# A helical minibinder against a gammaproteobacterial peptidoglycan-binding protein

A phenylalanine stands out from the strands that form this site, its aromatic ring surrounded by small aliphatic residues, polar side chains and arginines. The target is a peptidoglycan-binding protein from Gammaproteobacteria, possibly a single domain of it, and the binder is an 84-residue minibinder. All structures and binding outcomes here are computed predictions, not measurements.

Target sequence: MVGRKTREALAQAKQAPLVSEATHADNAFFTDLRGRMPGATDAQVAHTLLAAKAEGINGPQQIQAVTVQDGVAFVAGTTPGFRARVDLEQAPTLQESTRQVDQHNQQREQGLQQQNLQQDPAQGRGGMAP

Starting binder: SRSERKLEALIRLLKKAAREEGVSKKDERYLVDMMKFIFEEVIENGEIDKEKVKMFKYALDDINPKVAKVIFPPFIKALREILQ

That phenylalanine is target F74. Binder helix 2 covers it with Y30, D33, M34 and F37, and helix 3 adds M55. Target R83 and R85 lie toward one end of the site, Q69 and D70 toward the other. Each mutant is built on the baseline, meaning the best design so far, and compared with it.

## The Q69 and D70 edge

Mutant E40H gives a predicted loss of affinity. Binder E40, on helix 2, sits close to target D70, so removing its negative charge might seem helpful. However, histidine finds no steady partner, and binder F37 loses a backbone hydrogen bond with target Q69. Relieving the repulsion apparently does not make up for that disturbance.

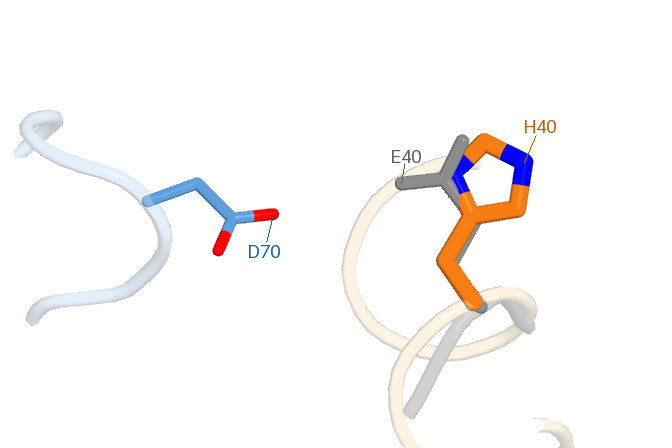
E40H beside target D70, with the old side chain in gray, the new one in orange and target residues in blue. Only one of the repeated predictions is pictured each time, with dashes for its possible hydrogen bonds; the description keeps to bonds found in a majority of the models.

According to the structural model, E41N greatly increases binding. The glutamate on helix 2 only rests against target Q69, whereas the shorter, neutral asparagine hydrogen-bonds to it. Binder K52 also gains a hydrogen bond to target T67 and closer contact with Q69. An amide probably suits this edge because it can both donate and accept hydrogen bonds without adding charge near D70. E41N enters the baseline.

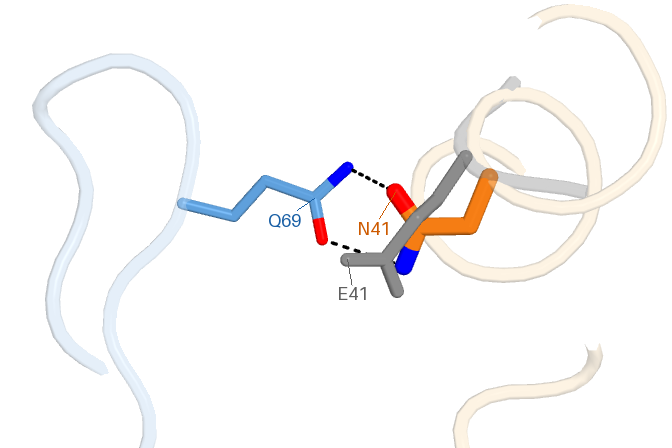
E41N with target Q69.

## Across the strands, from R85 to D70

The R29M/M55H mutant is predicted to bind far less strongly than the baseline. Binder R29, on helix 2, lies against target R85 despite their like charges, while M55 covers target A65, V66, T67 and F74. The model cannot place the mutant reliably, and the two mutations cannot be judged separately.

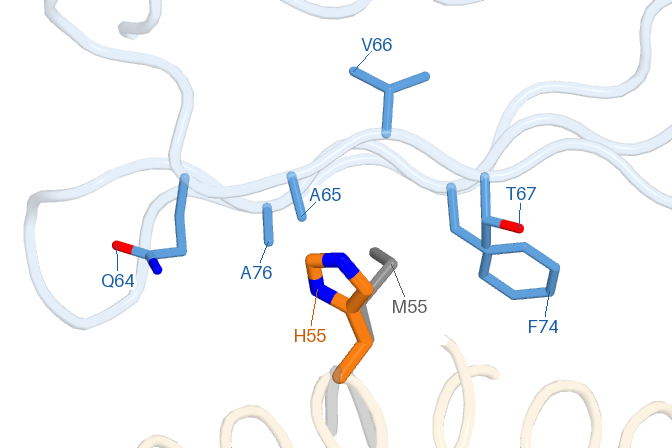
M55H, laid onto the earlier design's pose, with target Q64, A65, V66, T67, F74 and A76.

With D33E/I63V in place, the modelled binder falls far short of the baseline. Binder D33 touches target F74 and forms a salt bridge with R85, and I63 on helix 3 leans on target R83. Both mutations preserve chemical character but alter reach, and no dependable complex emerges. Side-chain length may matter at either position.

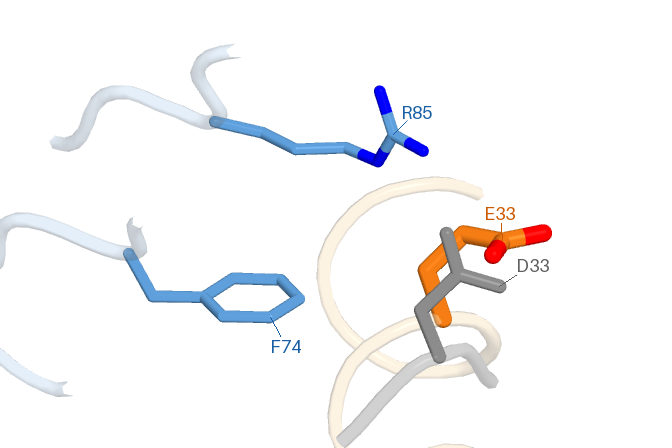
D33E with target F74 and R85.

Given E40H again, now alongside N41, the model expects sharply diminished binding. This time even the docking is uncertain. The binder glutamate's proximity to target D70 does not explain why histidine fares poorly on both backgrounds.

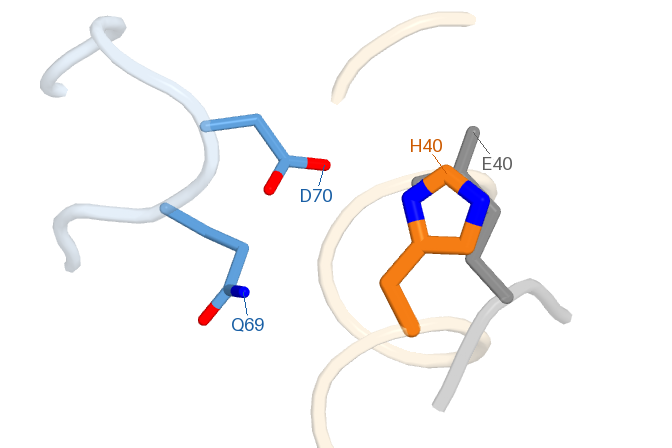
E40H with target Q69 and D70.

The predicted effect of R29W is strongly negative. Tryptophan could in principle stack on target R85 and end the charge clash, but the binder no longer settles in a reliable position. Both mutants lacking R29 fare badly, so the arginine may contribute something its contacts do not reveal.

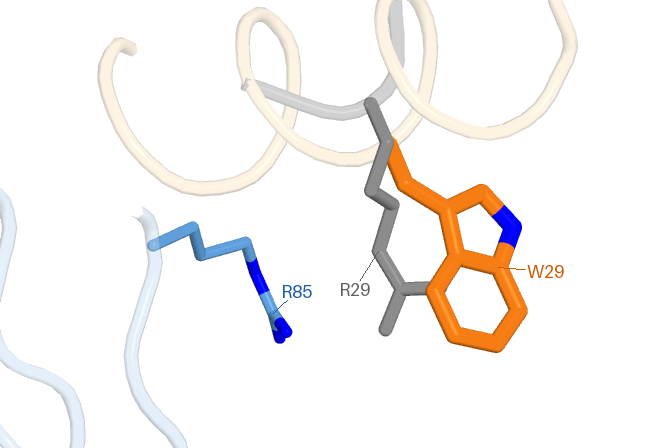
R29W beside target R85.

For Y30H/D62N, the prediction is a large loss of affinity. Binder Y30 spans target F74, R83 and A84. Binder D62, on helix 3, touches target P80, hydrogen-bonds to the G81 backbone and forms a salt bridge with R83. The mutations shrink the ring and remove the charge, and either could account for the poorly defined complex.

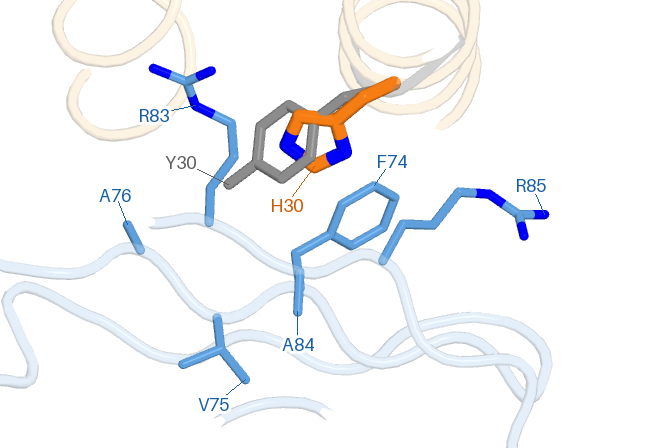
Y30H, laid onto the earlier design's pose, with target F74, V75, A76, R83, A84 and R85.

The model has Y30W/M55T greatly decreasing binding. Binder W30 retains target F74 and R83, reaches R85 and hydrogen-bonds to the A84 backbone, while binder Y58 gains a bond to the target T78 backbone. The short T55, however, keeps only A65, giving up V66, T67 and F74. That lost coverage is a plausible cause, though the tryptophan may share responsibility.

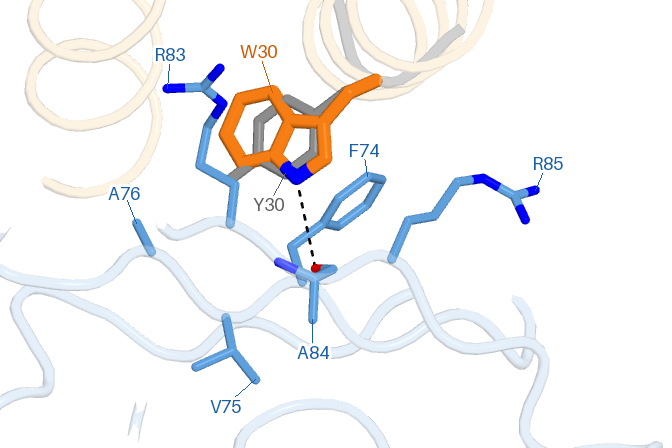
Y30W with target F74, V75, A76, R83, A84 and R85.

The D33A mutant has far weaker computed binding than the baseline. Alanine cannot form the salt bridge to target R85 and offers less surface to F74, and the binder's placement becomes unreliable. This single mutation suggests that the aspartate helps anchor helix 2.

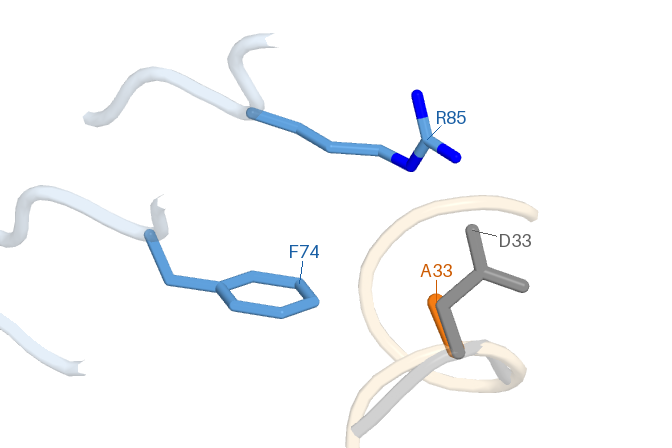
D33A, laid onto the earlier design's pose, with target F74 and R85.

## Helix 2 over F74

With M34L/F37A in place, the binder is predicted to outbind the baseline by a wide margin. Binder L34 keeps target F74 but lacks methionine's contact with T67. Binder F37 spreads over target Q69, D70, V72 and F74, whereas alanine touches just Q69 and F74. Binder E44 now hydrogen-bonds to Q69, as K52 stops doing so, and comes near D70. Removing the ring may let the helix sit better, although neither mutation is tested alone. Both are carried forward.

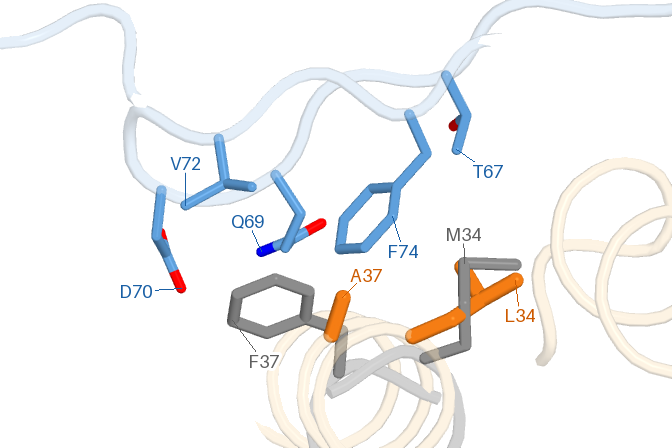
F37A and M34L with target T67, Q69, D70, V72 and F74.

Given A37Q, expected binding is much diminished. The binder's alanine fits against target Q69 and F74, while the longer, polar glutamine leaves the model without a clear binding mode. This supports the idea that a small side chain suits the spot.

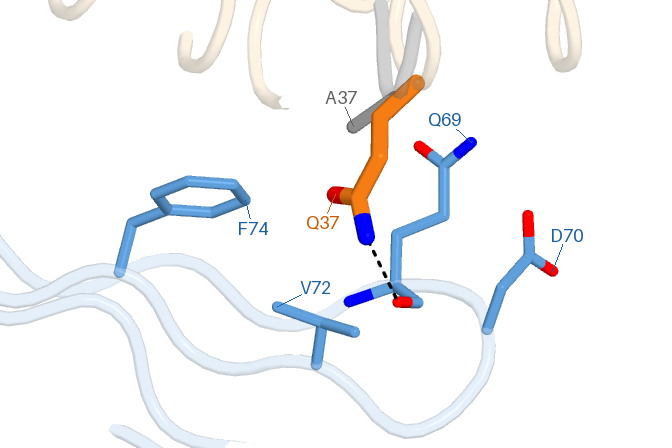
A37Q with target Q69, D70, V72 and F74.

The effect of L34V/E44D on predicted binding is strongly negative. Both helix 2 side chains become shorter, so valine may fall short of target F74 and aspartate of Q69. With the docking uncertain, neither explanation can be checked.

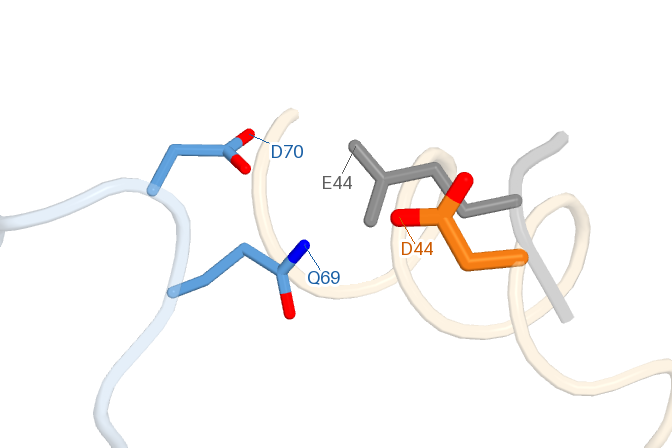
E44D with target Q69 and D70.

Mutant L34A/D62N brings a large predicted loss of affinity, with no trustworthy placement. It removes most of a hydrophobic side chain from target F74 and neutralizes a partner of target R83. D62N has now appeared in two poor mutants, but never by itself.

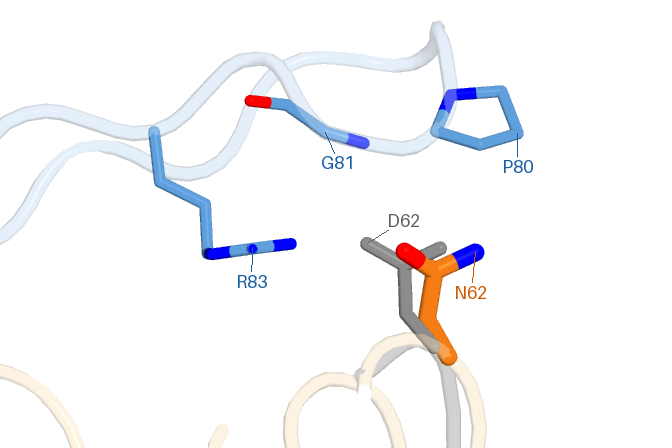
D62N, laid onto the earlier design's pose, with target P80, G81 and R83.

## Helix 3 and its neighbors around T67

According to the model, K50D/M55H increases binding. Binder position 50, on helix 3, makes no steady target contact with either residue. H55 preserves methionine's coverage of target A65, V66, T67 and F74 and adds a hydrogen bond to T67. Binder K52 loses its own bond to T67 and its contact with Q69, while L34 reaches T67 and Y30 bonds to the target V75 backbone.

Histidine plausibly suits this partly polar patch, but an indirect contribution from K50D cannot be excluded. The earlier R29M/M55H result may therefore reflect R29M or the different background. K50D and M55H both join the baseline.

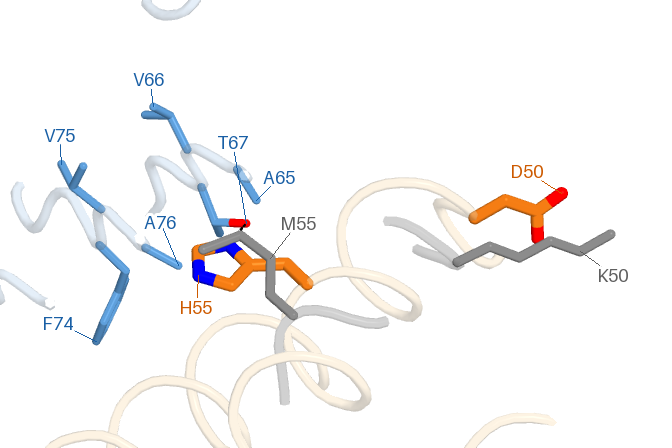
M55H and K50D with target A65, V66, T67, F74, V75 and A76.

The N41Y/Y58H mutant is expected to bind far less strongly than the baseline, and its orientation is unresolved. Binder N41 hydrogen-bonds to target Q69, while Y58 lies against target Q64 and A76 and bonds to the G77 and T78 backbone. A bulky ring at 41 or a shorter one at 58 could disrupt these arrangements.

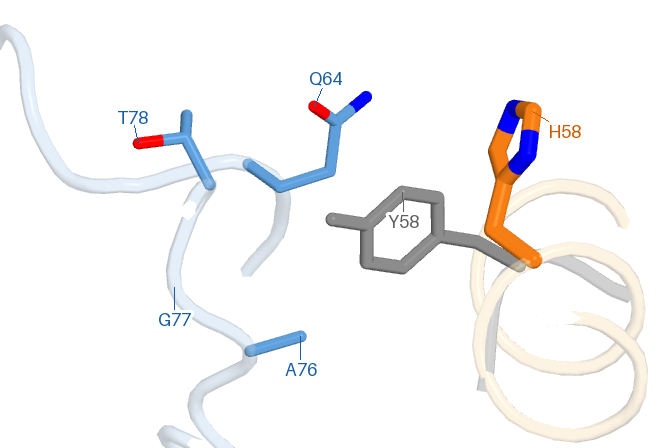
Y58H, laid onto the earlier design's pose, with target Q64, A76, G77 and T78.

With L34I/E44R in place, the binder appears in the model to underperform the baseline. Binder R44 gains a salt bridge with target D70 but gives up the hydrogen bond to Q69, which K52 picks up. Binder I34 keeps target F74 and loses T67, and A37 loses F74, though H55 gains A76. The new charge pair may not compensate for a looser fit along helix 2.

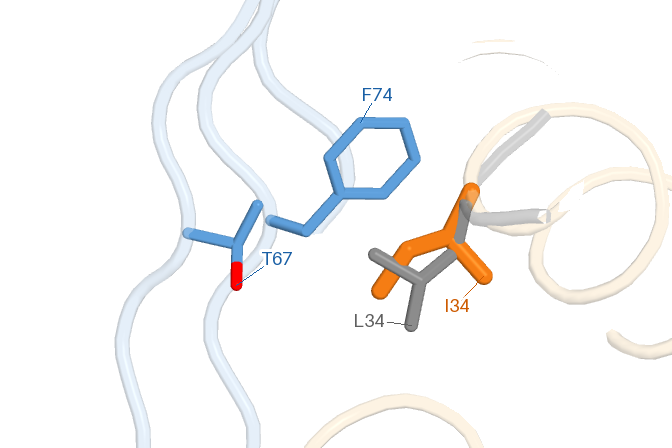
L34I with target T67 and F74.

Given H55F, the model expects greatly diminished binding. Phenylalanine keeps the histidine's neighbors and extends to target V75 and A76, but cannot hydrogen-bond to T67. Binder L34 and K52 no longer nestle against T67, although K52 gains hydrogen bonds to it and to the V68 backbone, and Y30 reaches target R85. Since methionine is workable here without a hydrogen bond, the larger rigid ring may matter as well as the lost polarity.

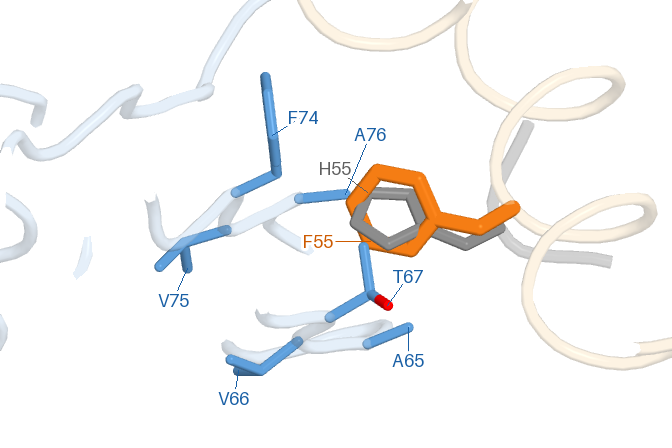
H55F with target A65, V66, T67, F74, V75 and A76.

## What the target wants

The best design carries M34L/F37A/E41N/K50D/M55H. Its interface is modelled with confidence, and its predicted binding is far better than the starting binder's.

Final binder: SRSERKLEALIRLLKKAAREEGVSKKDERYLVDLMKAIFENVIENGEIDDEKVKHFKYALDDINPKVAKVIFPPFIKALREILQ

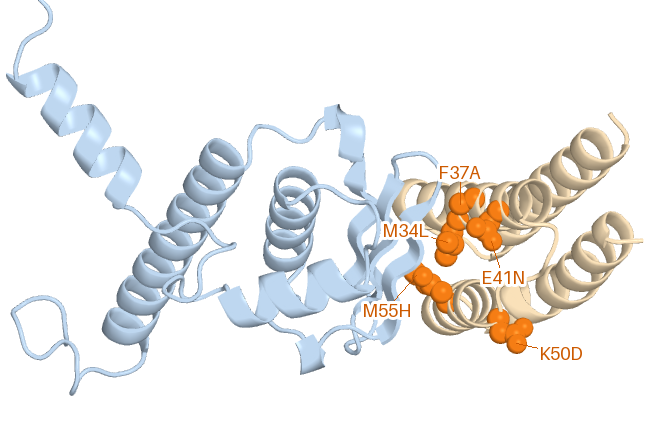
The final complex, with the target in pale blue, the binder in pale orange and side chains that differ from the start as orange spheres.

The predictions favor a close fit around target F74, with binder tyrosine at 30, leucine at 34 and a small residue at 37. At binder 55 they favor histidine, which covers the strands and hydrogen-bonds to target T67. Target Q69 is well served by binder N41 and E44.

At the basic end, binder D33 pairs with target R85, and D27 and D62 with R83. Binder Y58 bonds to the target backbone at G77 and T78, I63 rests on R83, and K26 pairs with target E55. Of these binder residues, only D33 is tested alone.

The predictions argue against glutamine at binder 37, phenylalanine at 55 and stripping the acid from 33. They also discourage removing like-charge pairs on sight, since the replacements tried at R29, E40 and E44 all occur in mutants with weaker computed binding. On this surface, a well-sized side chain with a suitable polar partner appears to count for more than broad contact.